Target, a DUF1292 domain-containing protein from Veillonella montpellierensis: MSAEELDMEYPVVQFDTEDGIVEFIEFRTVTYNDMEYAVLIPTEDVHNDEPAIMICRKDQEDGEDIYVEPTEEEFNAVADLVMAEYGEDL

Starting nanobody: EVQLVESGGGLVQPGGSLRLSCAASGFSISTYRMAWFRQAPGKEREFVAESRENDLFFYGASVVGRFTMSRDDSKNTVYLQMNSLRAEDTAVYYCAATELSLGGSEMKYWGQGTLVTVSS

Modelled complex:
């Protein structure tokens, strides 16, 4: 574990892709229409001045969080909420 | 030879939309990390959007929710749909690419850019 990971206050989430494991921090969450959405930042980008941002819906499957691609409508609405609430932190 | 050719730039009013295209040749975009950057006059180049592994799409904070990147592997082309445009979005927009296997590497190939002007 890097010293930078020890300084992070956010959960680490892993995606198992056909190209390997990709890691993200879960920077923030918001609620929209009674669903929870996560703002994810790749761990390799966490110290960049302009981090890459991905937005996913958090669903439950067998008692575990899973992250799914939001619809275009969800993406647009949730991004507006994220920027209104957390835009100065990004 | 490797080429990236952007198109779709133009003059648009605030609140308007534009769709940029980046046609790639000399390589398959399916094995490359594809990205959009922009540079406004007198400013440093700014990250806009990126397509990484397995069609995961990432955005800069200044554009998230307003811009949507997509890719069409059959046309070897990536797109940037820009909605709710603001004067601050005025810039030359660049398509960039690097091989996926070079994780963490800076972009290796750059297009010539397409100018987007957002003005009343």
């Amino acid at each position: 574990m890097s010293a930078e990971e020890l300084d992070m206050e956010y959960p680490v989430v892993q995606f198992d892709t056909e190209d390997g494991i990709v890691e993200f921090i879960e920077f923030r969450t918001v609620t929209y229409n009674d669903m929870e959405y996560a703002v994810l930042i790749p761990t390799e980008d966490v110290h960049n001045d302009e981090p890459a941002i991905m937005i996913c819906r958090k669903d439950q499957e067998d008692g575990e969080d899973i992250y799914v691609e939001p619809t275009e409508e969800e993406f647009n609405a949730v991004a507006d909420l994220v920027m209104a609430e957390y835009g100065e932190d990004l | 030879e490797v080429q990236l050719v952007e198109s779709g730039g133009g003059l648009v009013q605030p609140g308007g939309s534009l769709r940029l295209s980046c046609a790639a040749s000399g390589f398959s975009i399916s094995t490359y990390r594809m990205a959009w950057f922009r540079q406004a006059p007198g400013k440093e180049r700014e990250f806009v959007a990126e397509s990484r592994e397995n069609d995961l799409f990432f955005y800069g904070a200044s554009v998230v929710g307003r811009f949507t990147m997509s890719r069409d592997d059959s046309k070897n082309t990536v797109y940037l749909q820009m909605n709710s445009l603001r004067a601050e979005d005025t810039a030359v927009y660049y398509c960039a690419a690097t091989e996926l296997s070079l994780g963490g590497s800076e972009m290796k190939y750059w297009g010539q850019g397409t100018l987007v002007t957002v003005s009343s």

The target site combines hydrophobic strand residues (F15, V22, F24, P42, I53, M54, I55), a helical face (F75, A79, M83) and acidic residues (E18, D19, E44, D45, E50). Each chain is numbered sequentially, without an antibody numbering scheme. All structures and changes in binding here are computed rather than measured. The best design so far, initially the starting nanobody, is called the incumbent.

## Variant 1: R33N

Problem. Determine whether R33N, in CDR1, is predicted to retain, exceed or fall short of the incumbent's binding.

Solution. It falls short. Binder R33 only grazes target E44, and with asparagine the complex cannot be modelled reliably. The positive charge may help near this acid even without close contact.

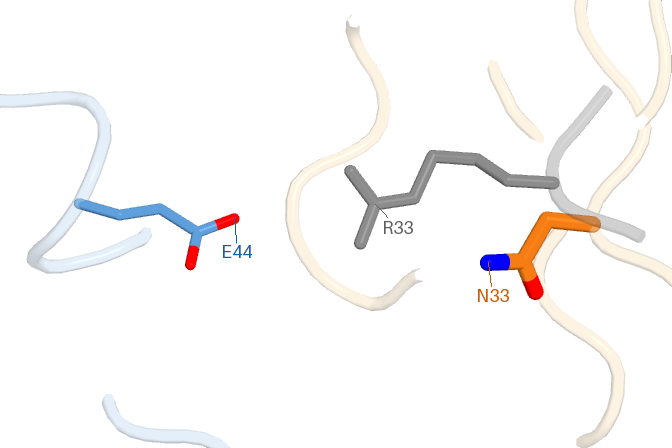
R33N near target E44, with the old side chain gray, the new one orange and target residues blue. Dashes in these pictures mark polar contacts in a single prediction; a bond that most other predictions lack is treated as absent in the text.

## Variant 2: F57E

Problem. Is predicted binding better, worse or the same with F57E, in CDR2?

Solution. Worse. Binder F57 lightly brushes target I53 and M54, and glutamate leaves the placement uncertain. Adding negative charge against an acidic target is a plausible cause.

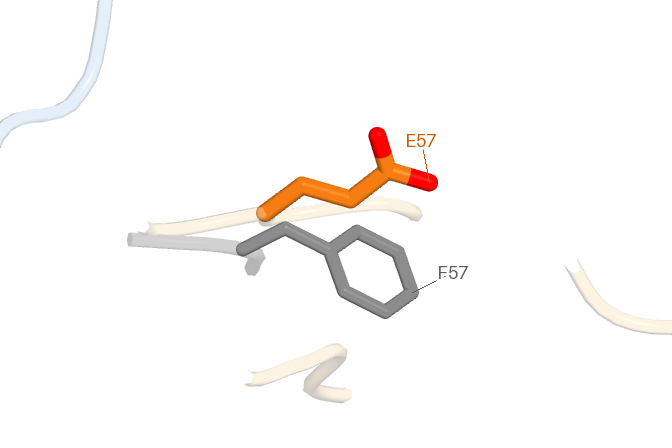
F57E, with no target residue near enough to draw.

## Variant 3: R52N

Problem. Assess whether R52N, in CDR2, is likely to gain or lose predicted affinity.

Solution. Likely to lose a great deal. Binder R52 rests against target P42 and forms salt bridges with E44 and D45. Short, neutral asparagine cannot form such bridges, and no dependable binding mode emerges.

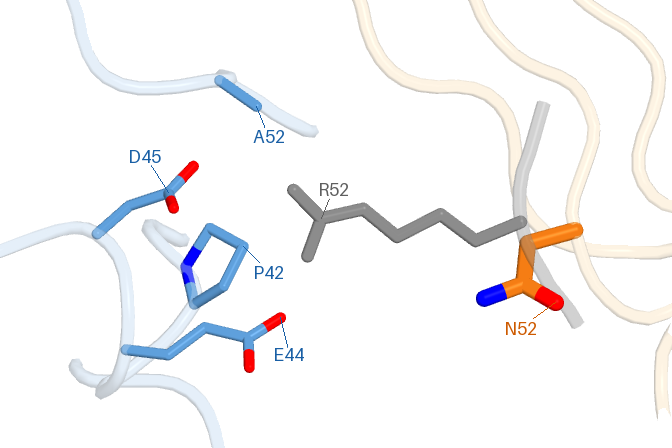
R52N with target P42, E44, D45 and A52.

## Variant 4: R52K

Problem. Determine how R52K compares with the incumbent in modelled binding.

Solution. It falls far short. Lysine keeps the charge, yet the docking becomes uncertain. Target E44 and D45 probably need the reach and broad hydrogen-bonding surface of arginine's guanidinium group.

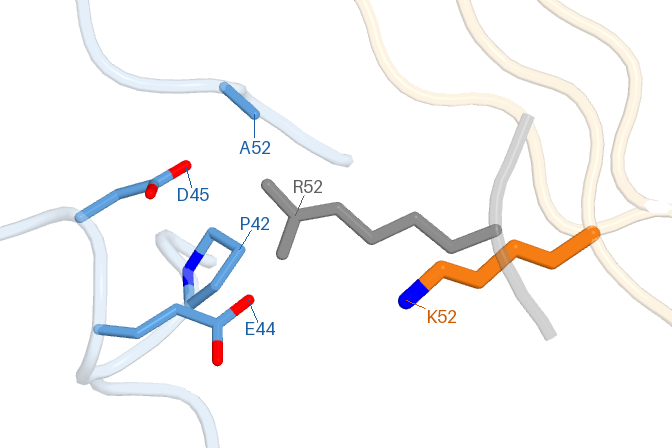
R52K with target P42, E44, D45 and A52.

## Variant 5: Y59R

Problem. Is Y59R, in CDR2, expected to bind better, worse or the same?

Solution. Worse. Binder Y59 shares a backbone hydrogen bond with target I53 and leans on F75. Arginine yields no trustworthy complex, suggesting that it replaces the ring poorly in this hydrophobic spot.

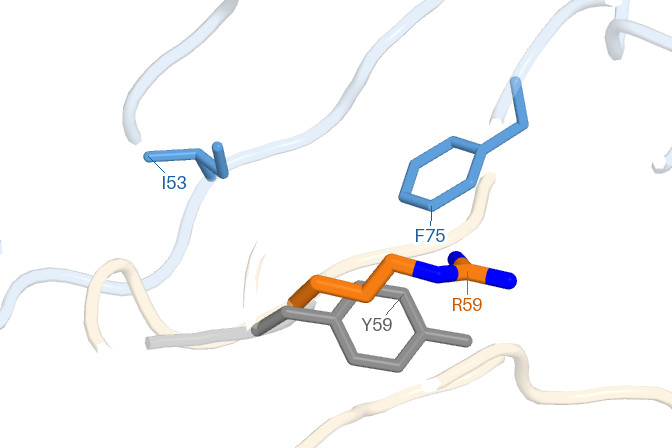
Y59R with target I53 and F75.

## Variant 6: Y59I

Problem. Assess whether Y59I is likely to gain or lose computed affinity.

Solution. Likely to lose heavily, and the binder's position is again unresolved. Isoleucine is hydrophobic and has the same backbone groups, so tyrosine's flat aromatic shape may be what suits target F75.

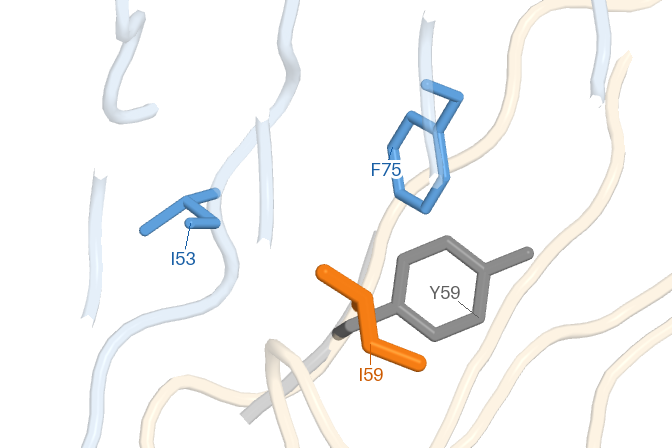
Y59I with target I53 and F75.

## Variant 7: R33Y

Problem. Determine whether R33Y retains, exceeds or falls short of the incumbent's predicted binding.

Solution. It falls short, with no reliable placement. Like asparagine, tyrosine is polar but neutral, which supports the inference that positive charge helps near target E44.

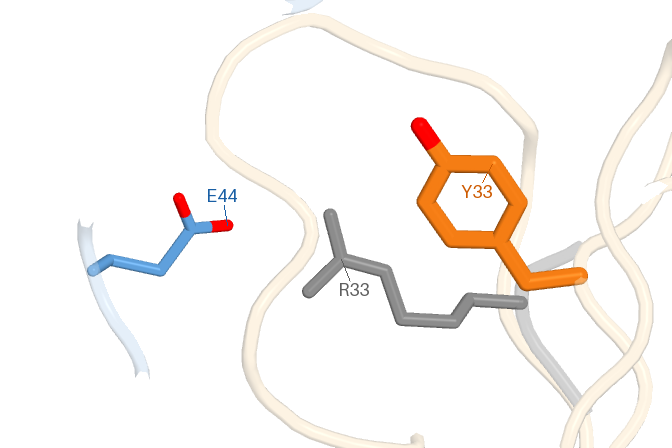
R33Y near target E44.

## Variant 8: R52D

Problem. Is modelled binding better, worse or the same with R52D?

Solution. Far worse, and no convincing complex forms. Aspartate removes the partner of target E44 and D45 and would probably repel them.

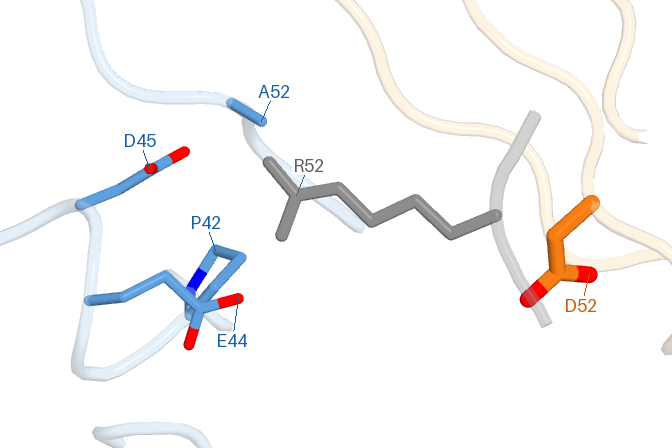
R52D with target P42, E44, D45 and A52.

## Variant 9: L100H

Problem. Assess whether L100H, in CDR3, is expected to gain or lose affinity.

Solution. It is expected to lose affinity. Binder L100 only skims target D19, and histidine leaves the binding mode in doubt. So faint a contact does not explain the loss.

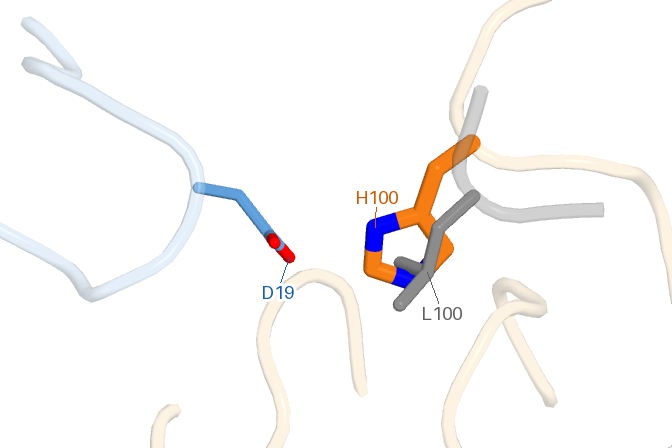
L100H near target D19.

## Variant 10: R52K+N54Y

Problem. Determine how R52K+N54Y, both in CDR2, compares with the incumbent in computed binding.

Solution. It falls far short. The pair replaces the arginine bridging target E44 and D45 and the asparagine lying against E18, and docking is unreliable. R52K alone already causes a large loss, so the effect of N54Y is unclear.

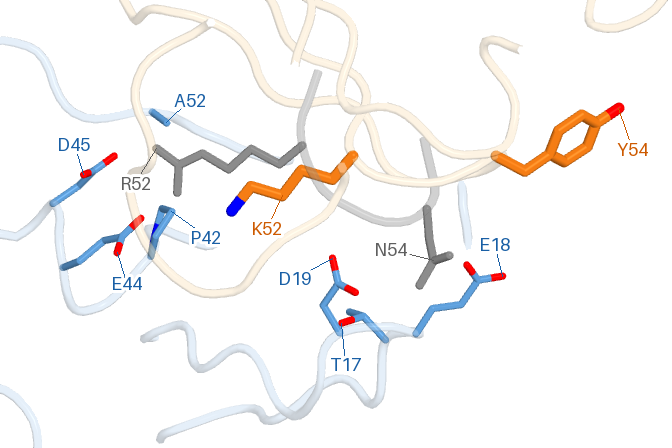
R52K+N54Y with target residues including E18, D19, E44 and D45.

## Variant 11: N54H

Problem. Is N54H predicted to bind better, worse or the same?

Solution. About the same. Binder N54 touches target E18, whereas histidine just brushes D19. The asparagine contact appears dispensable, but the incumbent stays.

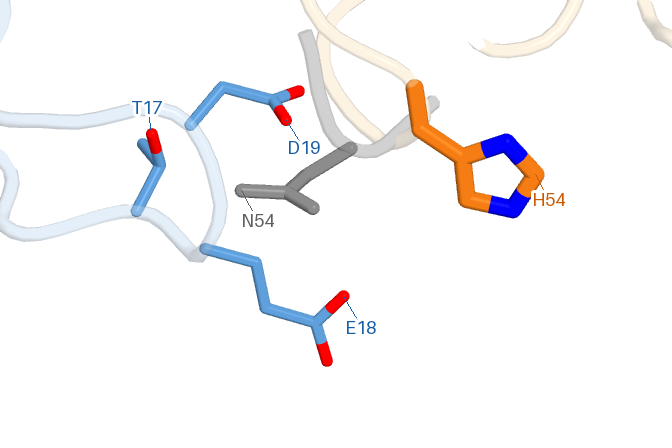
N54H with target T17, E18 and D19.

## Variant 12: L100R

Problem. Assess whether L100R is likely to gain or lose modelled affinity.

Solution. Likely to gain. Leucine's glancing contact with target D19 becomes a salt bridge, probably because arginine is both long and positively charged. L100R becomes the incumbent.

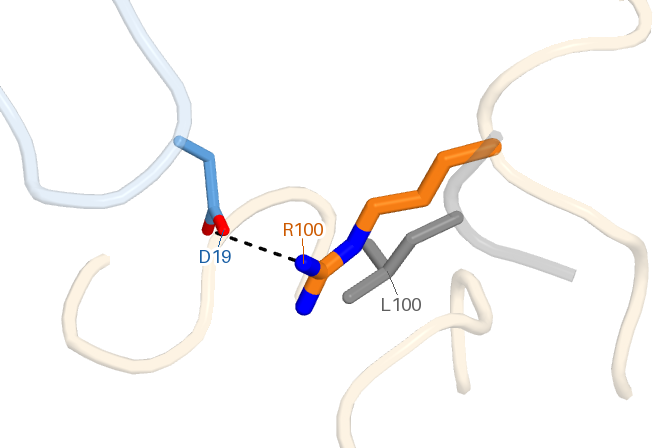
L100R with target D19.

## Variant 13: E53K+F58M

Problem. Determine whether E53K+F58M, both in CDR2, retains, exceeds or falls short of the incumbent's predicted binding.

Solution. It falls far short. Binder E53 lies against target V22, while lysine instead bridges to E18 and D19. Binder F58 nestles among target F24, P42, A52, I53 and M54, and methionine keeps these except I53. Binder R52 also loses its bridge to target D45. The new charge pairs seemingly cannot offset these losses, though neither substitution can be blamed alone.

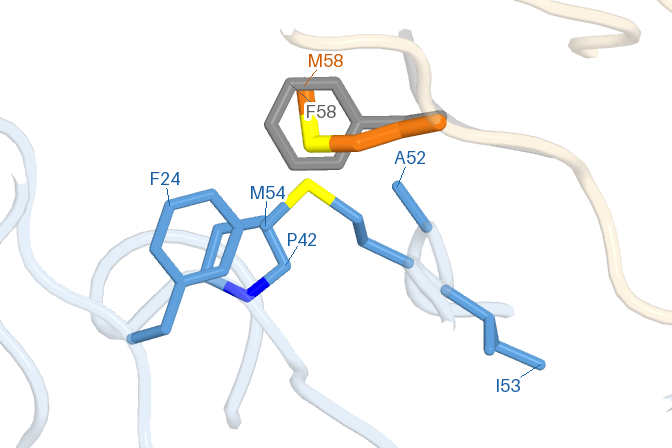
The F58M substitution with target F24, P42, A52, I53 and M54.

## Variant 14: F58L+R100T

Problem. Is computed binding better, worse or the same with F58L+R100T?

Solution. Worse. The nanobody docks differently, with binder L58 meeting target I53, I55 and F75 instead of the pocket around F24 and P42. Binder T100 gives up the salt bridge to target D19 and finds no lasting partner. The smaller side chain at 58 may anchor less well, but either substitution could be responsible.

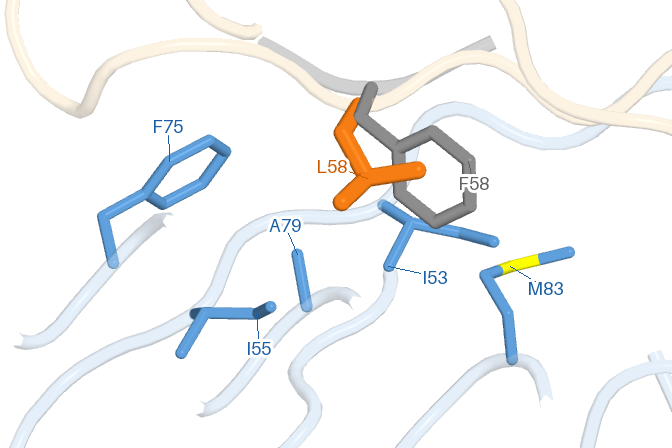
The F58L substitution with target I53, I55, F75, A79 and M83, the old binder laid onto the new pose.

## Variant 15: E53W

Problem. Assess whether E53W is expected to gain or lose affinity.

Solution. It is expected to gain. Where glutamate touches target V22, tryptophan spreads across D19, V22, F24 and P42. It plausibly helps by covering hydrophobic surface and removing a negative charge near target acids. The incumbent is now E53W+L100R.

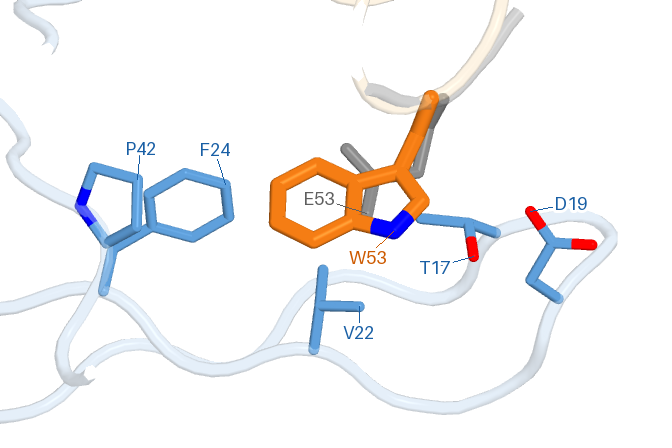
E53W with target T17, D19, V22, F24 and P42.

## Variant 16: N54R+R100E

Problem. Determine whether N54R+R100E retains, exceeds or falls short of the incumbent's modelled binding.

Solution. It exceeds it, and both substitutions are kept. In the incumbent, binder N54 hydrogen-bonds to target E18; arginine forms salt bridges with E18 and D19. Meanwhile, binder position 100 trades its bridge to target D19 for a like charge nearby.

Elsewhere, binder R33 gains a salt bridge to target E44, binder F47 gains contact with target E50, and binder L56 loses target F15 and F24. R54 may take over D19 and outweigh the repulsion from E100, but neither substitution is tested alone.

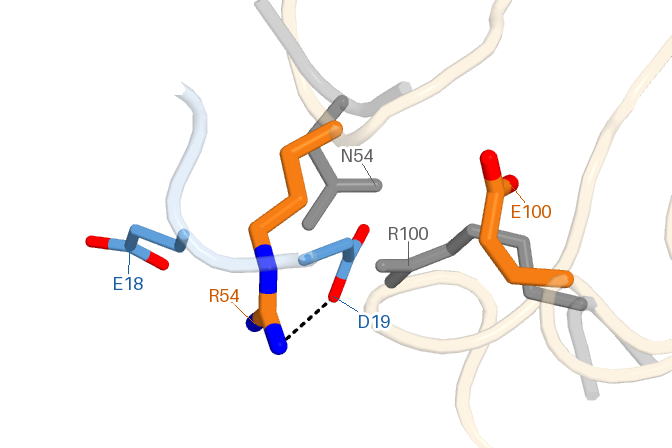
N54R+R100E with target E18 and D19.

## What the target wants

The best design is E53W+N54R+L100E relative to the start. It is predicted to bind far better, with a confidently modelled interface.

Final nanobody: EVQLVESGGGLVQPGGSLRLSCAASGFSISTYRMAWFRQAPGKEREFVAESRWRDLFFYGASVVGRFTMSRDDSKNTVYLQMNSLRAEDTAVYYCAATEESLGGSEMKYWGQGTLVTVSS

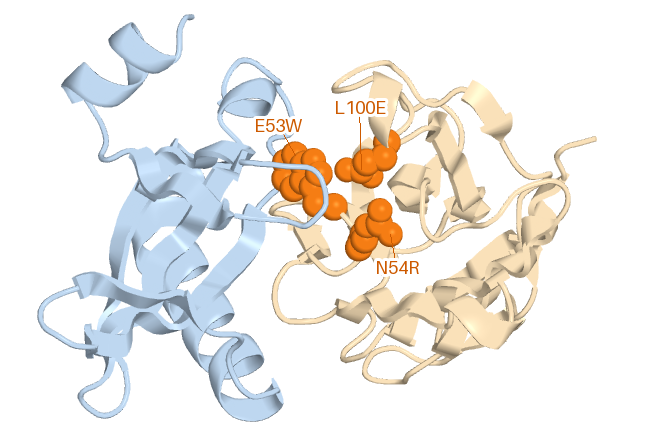
The final complex, target pale blue and binder pale orange, with side chains that differ from the start as orange spheres.

The predictions favor an interface carried by CDR2, with aromatic side chains on the hydrophobic strands and helix. Binder W53 covers target T17, V22, F24 and P42, and binder F58 fills the neighboring pocket. Binder Y59 meets target F75 while pairing with the I53 backbone. The nanobody's framework residues F47, A61 and V64 add nonpolar contact, though they are never varied.

Around this core, the predictions favor arginines facing the target's acids: binder R52 for E44 and D45, and binder R33 for E44. The target's E18/D19 loop appears to want one too, supplied first from binder position 100 and finally from 54. Binder E100 remains close to a like charge and is not shown to help in itself.

The predictions argue against replacing binder R52, even with lysine, neutralizing R33, making position 57 acidic or giving up the ring at 59. Smaller or more flexible side chains at 58 also look unfavorable, although that evidence comes only from paired substitutions.